Client: What is the target, and where is the site?

Consultant: It is a DUF3168 domain-containing protein from Bacillus, possibly just one domain of it. The site is mostly helical and mixes charged and nonpolar side chains.

Client: The target sequence is: MKKLIQGVHEMLIDCVGTPLNIDVFYREADEENIKLPYLVYNSQSDSSLYKYKEDFTFTVELWGIDEHYGLLDEATDRIKKCINDNILHDCCSPLLVSSRFVSRMDVPVEDQRLRSKEVRFRVSYYE

My starting nanobody is: QVQLQESGGGLVQAGGSLRLSCAASGNISSFIAVGWYRQAPGKEREFVAAIYSTGMTDYADSVKGRFTISRDNAKNTVYLQMNSLKPEDTAVYYCASGGGRYWGQGTQVTVSS

Backbone model:
Amino acid sequence: MKKLIQGVHEMLIDCVGTPLNIDVFYREADEENIKLPYLVYNSQSDSSLYKYKEDFTFTVELWGIDEHYGLLDEATDRIKKCINDNILHDCCSPLLVSSRFVSRMDVPVEDQRLRSKEVRFRVSYYE
Amino acid sequence: QVQLQESGGGLVQAGGSLRLSCAASGNISSFIAVGWYRQAPGKEREFVAAIYSTGMTDYADSVKGRFTISRDNAKNTVYLQMNSLKPEDTAVYYCASGGGRYWGQGTQVTVSS
């Protein structure tokens, strides 16, 4: 579990954070020093139908203002590309890891100045 | 601790070519990605290209078709082949890895018209 979160964190930084200059946070952003745009993500363990397999759903929230609209779309595309190319497969050796993109959506926000996108992907590992 | 060192920069005429190298002191194949970034005077650092652990590559739109990133795991080195260079490509080029933890010192590329 620790290795998986560390691998996902590094992937999000390498695929999105560093290339696009977007701050990446696990679970919650630092509200006192937060700047837009930023990315925050969380994980949820899912029940598996197979006793030797474990599934995790990751939910990524991207936040910005109207001028970041295109940048947040690019961030989503980068996440999809990295996940579908399975770049996490070695993150937790000797355990095998696979990943797949699940969904992307624009998230309605009451403050019309803000833009939010949600990305979900699934990571499975086998014992 | 991983150290990254760029080389291969220099002065070249527009339309010319250069090949940049990023040599690592540690096992470069253990990184999720190795990327090239560039920064011109007075501008923000921008993404150029990346190569991922699976061999997947990605390029900024401004360099697609002209630049090629590649990796040689035996030499522990990532390359950036830059063809059809333009004055707008003038910048200090940096390689980076390890989720942004490791950066090279940079190599200057100057493209004269």
């Amino acid at each position: 579990m620790k290795k998986l979160i560390q691998g996902v964190h590094e992937m999000l930084i390498d695929c999105v954070g560093t290339p696009l200059n977007i701050d990446v946070f696990y679970r919650e952003a630092d509200e006192e020093n937060i700047k837009l745009p930023y990315l925050v993500y969380n994980s949820q363990s899912d029940s598996s139908l197979y006793k030797y397999k474990e599934d995790f759903t990751f939910t990524v929230e991207l936040w910005g203002i109207d001028e970041h609209y295109g940048l947040l779309d690019e961030a989503t595309d980068r996440i999809k590309k990295c996940i579908n190319d399975n770049i996490l497969h070695d993150c937790c050796s000797p355990l095998l890891v696979s990943s797949r993109f699940v969904s992307r959506m624009d998230v309605p926000v009451e403050d019309q100045r803000l833009r939010s996108k949600e990305v979900r992907f699934r990571v499975s590992y086998y014992e | 601790q991983v150290q990254l060192q760029e080389s291969g920069g220099g002065l070249v005429q527009a339309g010319g070519s250069l090949r940049l190298s990023c040599a690592a002191s540690g096992n470069i194949s253990s990184f999720i990605a190795v990327g090239w970034y560039r920064q011109a005077p007075g501008k923000e650092r921008e993404f150029v290209a990346a190569i991922y652990s699976t061999g997947m590559t990605d390029y900024a739109d401004s360099v697609k078709g002209r630049f090629t990133i590649s990796r040689d795991n035996a030499k522990n080195t990532v390359y950036l082949q830059m063809n059809s260079l333009k004055p707008e490509d003038t910048a200090v080029y940096y390689c980076a890895s390890g989720g942004g933890r490791y950066w090279g010192q940079g190599t200057q590329v100057t493209v004269s018209s």

Consultant: I number each chain sequentially, without an antibody scheme. All structures and outcomes here are computed, not measured in the lab.

Client: How does the mutant Ala33Lys + Ser53Trp fare?

Consultant: It underperforms the starting design in silico by a wide margin. Ala33 in CDR1 rests against the target's Asp14, and Ser53 in CDR2 hydrogen-bonds to the backbone of the target's Ile87. The mutant has no reliable pose. Either larger side chain may crowd the interface.

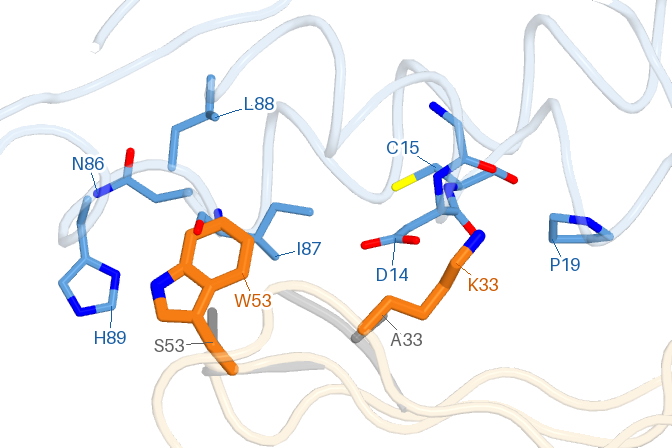
Ala33Lys + Ser53Trp on the earlier pose near Asp14 and Ile87, with old side chains gray, new ones orange and target residues blue. Here and below, any dashes link polar atoms that lie close in one sampled model; the discussion ignores those that don't recur across predictions.

Client: What about Tyr52Asp + Asp58Ser, both in CDR2?

Consultant: This also underperforms heavily in silico. Tyr52 lies against the target's Cys15, Cys82 and Ile87, while Asp58 forms a salt bridge with its Arg78. The swaps put charge on a nonpolar patch and remove an ion pair, and either could explain why no clear pose emerges.

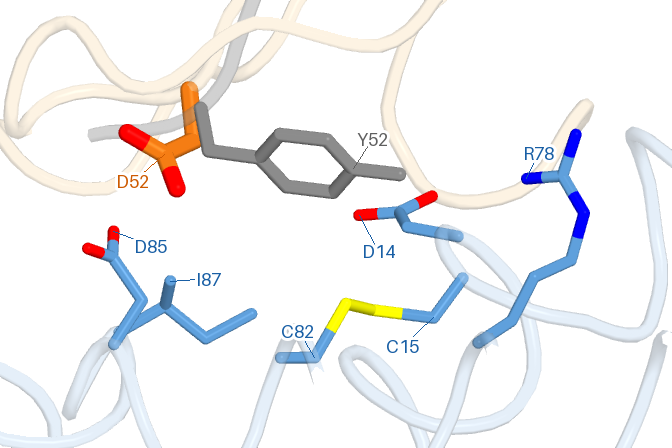
Tyr52Asp on the earlier pose, with target Cys15, Cys82 and Ile87.

Client: And Thr54Asp + Arg101Asp?

Consultant: It underperforms badly in silico. Thr54 in CDR2 hydrogen-bonds to the target's Asp85, and Arg101 in CDR3 pairs with its Glu10. Both swaps put an acid beside an acid, so repulsion is a plausible reason the placement becomes uncertain.

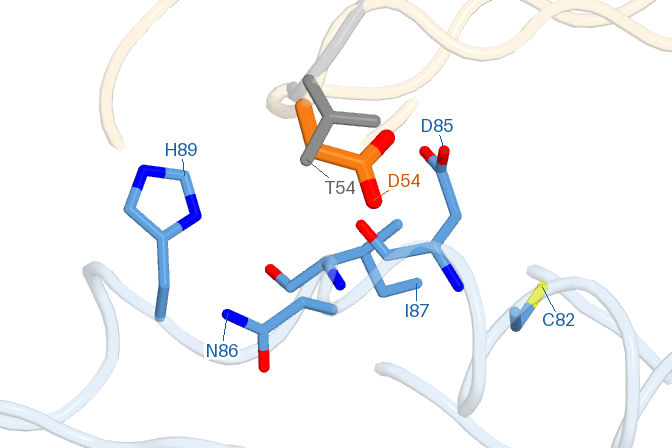
Thr54Asp on the earlier pose, with target Asp85 and Ile87.

Client: What does Tyr52Trp + Met56Lys do?

Consultant: In silico it underperforms sharply, with no dependable pose. Met56 in CDR2 lies along the target's Lys81, Cys82 and Asp85. Lysine there might be repelled by Lys81, or tryptophan might overfill the patch under Tyr52; the pair cannot tell us which.

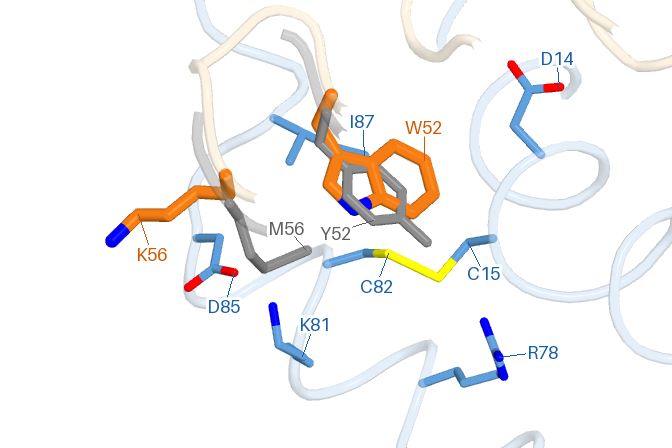
Tyr52Trp + Met56Lys, with target Cys15, Lys81, Cys82 and Ile87.

Client: How about Ile32His alone?

Consultant: That greatly underperforms in silico. Ile32 in CDR1 nestles against the target's Gly7, Glu10, Met11 and Ile87, and histidine yields no settled pose. A flat, polar ring probably suits the greasy Met11 and Ile87 poorly.

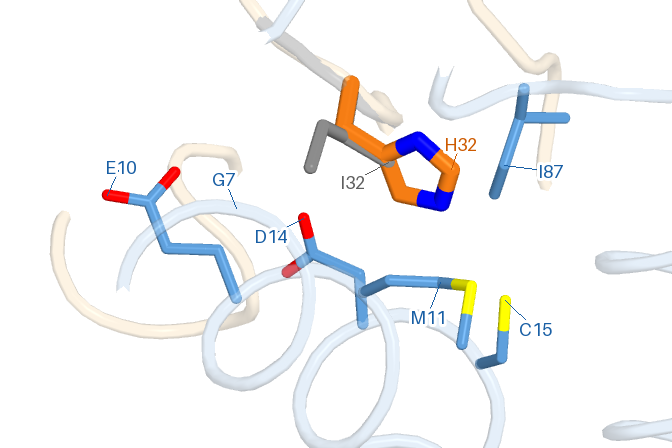
Ile32His on the earlier pose, with target Glu10, Met11 and Ile87.

Client: And Ile32Leu + Tyr52Phe?

Consultant: This outperforms the start in silico and becomes the best design so far. Leu32 keeps the target's Glu10, Met11 and Ile87 but leaves Gly7. Phe52 meets the same Cys15, Cys82 and Ile87 as tyrosine. A reshaped branch or a missing hydroxyl may fit these nonpolar surfaces better, though the contacts don't show which.

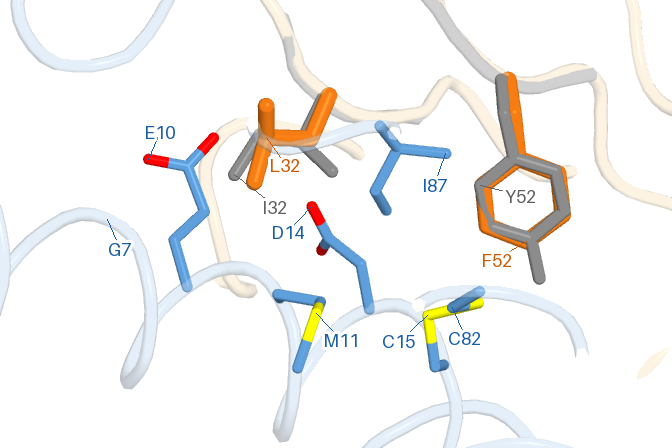
Ile32Leu + Tyr52Phe, with target Met11, Cys15, Cys82 and Ile87.

Client: With those carried forward, what does Met56Asp do?

Consultant: It underperforms the best design so far in silico, by a lot. Methionine's contacts with the target's Lys81, Cys82 and Asp85 give way to an uncertain pose. Aspartate could in principle pair with Lys81, but it likely covers less surface and repels Asp85.

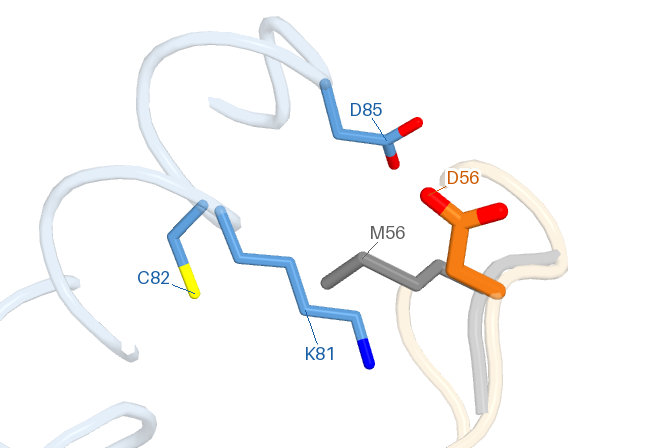
Met56Asp on the earlier pose, with target Lys81, Cys82 and Asp85.

Client: What about Leu32Tyr + Arg101Phe?

Consultant: The mutant underperforms severely in silico and cannot be placed reliably. Tyrosine may be too bulky where Leu32 meets the target's Met11 and Ile87, and phenylalanine cannot replace Arg101's salt bridge to its Glu10. Either could be responsible.

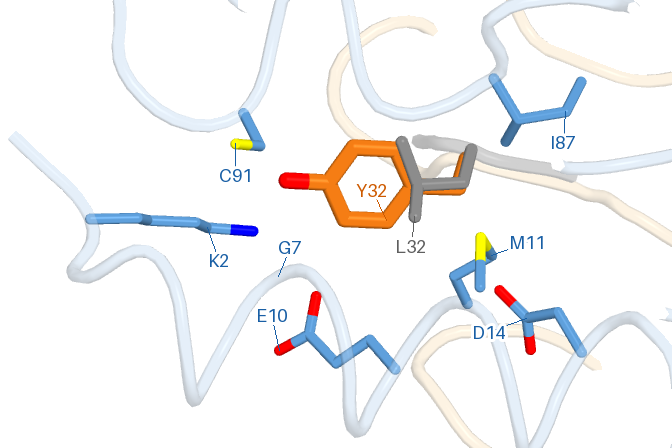
Leu32Tyr, with target Glu10, Met11 and Ile87.

Client: And Gly100Asn in CDR3?

Consultant: It underperforms in silico by a large margin. Gly100 only grazes the target's Ile13, Asp14 and Thr18, so its contacts hardly explain the loss of a clear pose. Perhaps the loop needs a backbone shape that glycine adopts more easily.

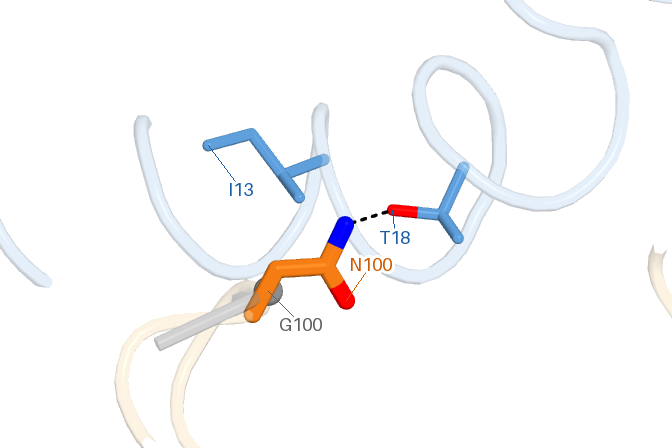
Gly100Asn, with target Ile13 and Thr18.

Client: How does Phe31His + Leu32Ile do in CDR1?

Consultant: In silico it underperforms steeply, leaving no trustworthy pose. Phe31 just brushes the target's Glu10, while Leu32 covers Glu10, Met11 and Ile87. Isoleucine was tolerated in the starting design, so I suspect His31, perhaps through loop shape, but that swap is not isolated.

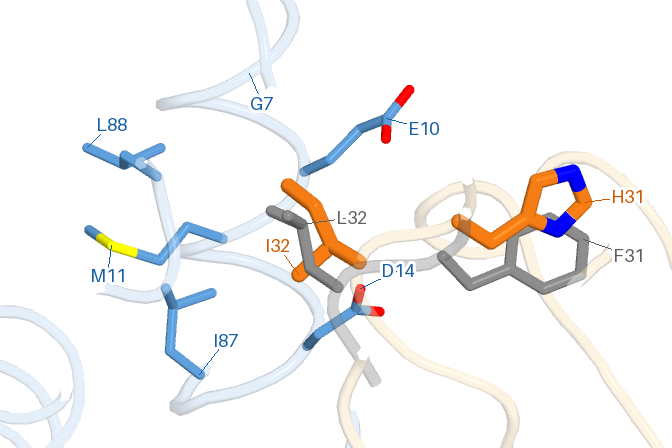
Phe31His + Leu32Ile, with target Glu10, Met11 and Ile87.

Client: What of Phe52Tyr + Gly99Leu?

Consultant: It underperforms in silico, though less drastically. Tyr52 retains phenylalanine's contacts. In CDR3, Gly99's backbone hydrogen bond to the target's Asp14 disappears, and Leu99 leans on its His9, Glu10 and Ile13 instead. The new packing may not repay that bond, or the restored hydroxyl may carry a cost.

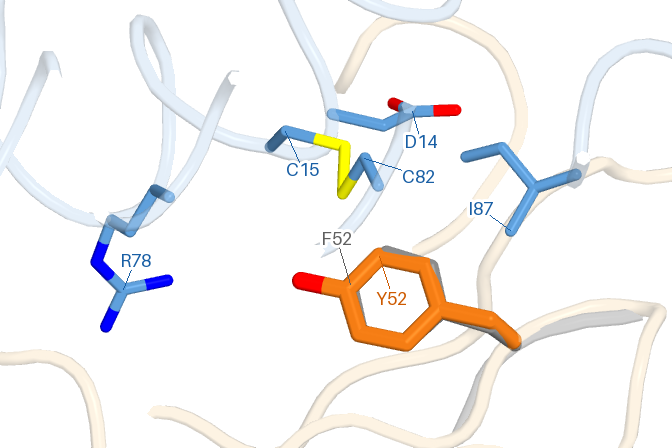
Phe52Tyr, with target Cys15, Cys82 and Ile87.

Client: And Ala33Ser + Gly99Ser?

Consultant: This outperforms the best design so far in silico by a wide margin and takes its place. Where Ala33 simply rested on the target's Asp14, Ser33 hydrogen-bonds to it through both side chain and backbone. Ser99 keeps glycine's backbone bond to the same residue. A small hydroxyl suits a carboxylate, so this network plausibly explains the gain, although the swaps come only as a pair.

The binder's Leu32 and Phe52 now also touch Asp14, and framework Phe47 reaches the target's Arg78. In exchange, the binder's Thr54 lets go of Asp85, and its Trp103 of Thr18.

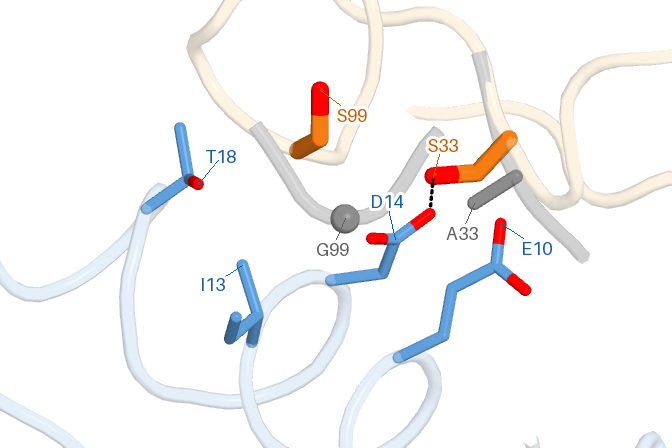
Ala33Ser + Gly99Ser, with target Asp14 and Thr18.

Client: Keeping both serines, what does Asp58Glu do?

Consultant: It underperforms strongly in silico. Asp58 now forms salt bridges with both Arg78 and Lys81 of the target, whereas glutamate gives no stable placement. The charge is unchanged, so the extra methylene probably puts the carboxylate out of position.

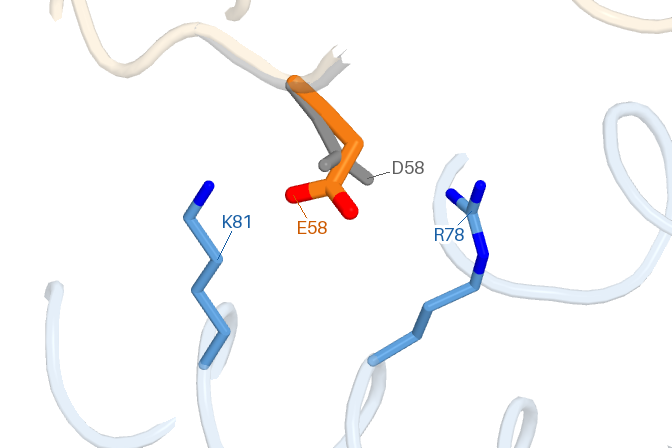
Asp58Glu on the earlier pose, with target Arg78 and Lys81.

Client: And Thr57Trp in CDR2?

Consultant: That underperforms by far in silico, with no convincing pose. Thr57 hydrogen-bonds to the target's Lys81 through its backbone, which tryptophan could also do, so the contacts leave this unexplained. The large ring may distort the loop.

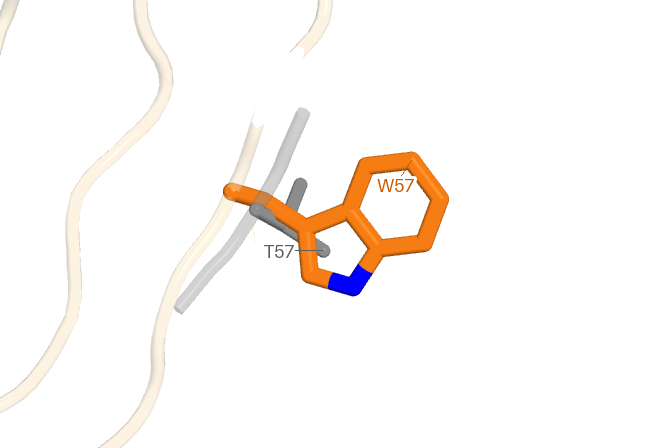
Thr57Trp on the earlier pose, with no target residue close enough to draw.

Client: How about Leu32Lys + Thr54Trp?

Consultant: In silico, it underperforms heavily. Leu32 touches the target's Glu10, Met11, Asp14 and Ile87, and Thr54 also touches Ile87; the mutant's pose is unresolved. Despite the nearby acids, lysine may pay for burying its charge, or tryptophan may not fit.

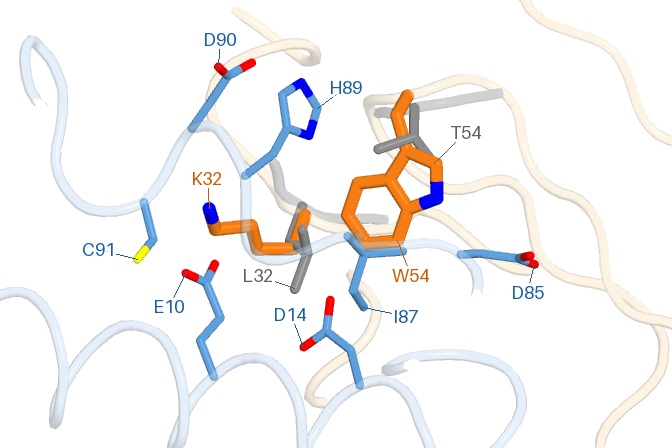
Leu32Lys + Thr54Trp on the earlier pose, with target Glu10, Asp14 and Ile87.

Client: What about Ser53Arg?

Consultant: It outperforms the best design so far in silico and is kept. Ser53 no longer has a consistent target contact, while Arg53 forms a salt bridge with the target's Asp90. Its length and positive charge apparently recruit a new partner at little cost.

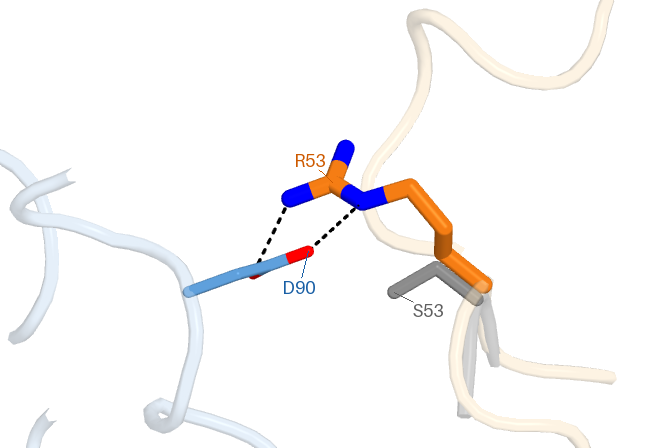
Ser53Arg, with target Asp90.

Client: Which design is best overall?

Consultant: That one, carrying Ile32Leu + Ala33Ser + Tyr52Phe + Ser53Arg + Gly99Ser. It far outperforms the start in silico, with a confidently predicted interface. Its sequence is: QVQLQESGGGLVQAGGSLRLSCAASGNISSFLSVGWYRQAPGKEREFVAAIFRTGMTDYADSVKGRFTISRDNAKNTVYLQMNSLKPEDTAVYYCASGSGRYWGQGTQVTVSS

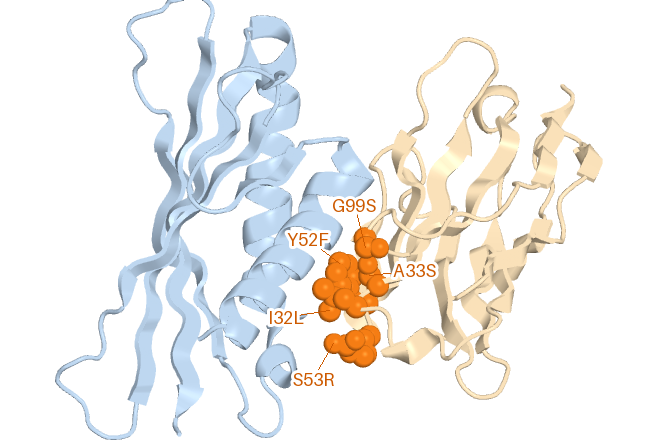
The final complex, target pale blue and binder pale orange, with side chains that differ from the start as orange spheres.

Client: So what does this target want from a binder?

Consultant: The predictions favor small polar residues around the target's Asp14: Ser33 hydrogen-bonds to it, as does the backbone of Ser99. They favor nonpolar packing nearby, with Leu32 on the target's Met11, Phe52 on its Cys15, Cys82 and Ile87, and Met56 along its Lys81, Cys82 and Asp85. Framework Tyr37 and Phe47 cover the target's Pro19.

Charges do best with matched reach: Arg53 for the target's Asp90, and Asp58 for its Arg78 and Lys81. The predictions argue against histidine at binder position 32, aspartate at 56, tryptophan at 57, glutamate at 58 and asparagine at 100. On weaker evidence from paired swaps, they also discourage acids facing the target's acids and extra bulk at positions 32, 33, 52, 54 and 99.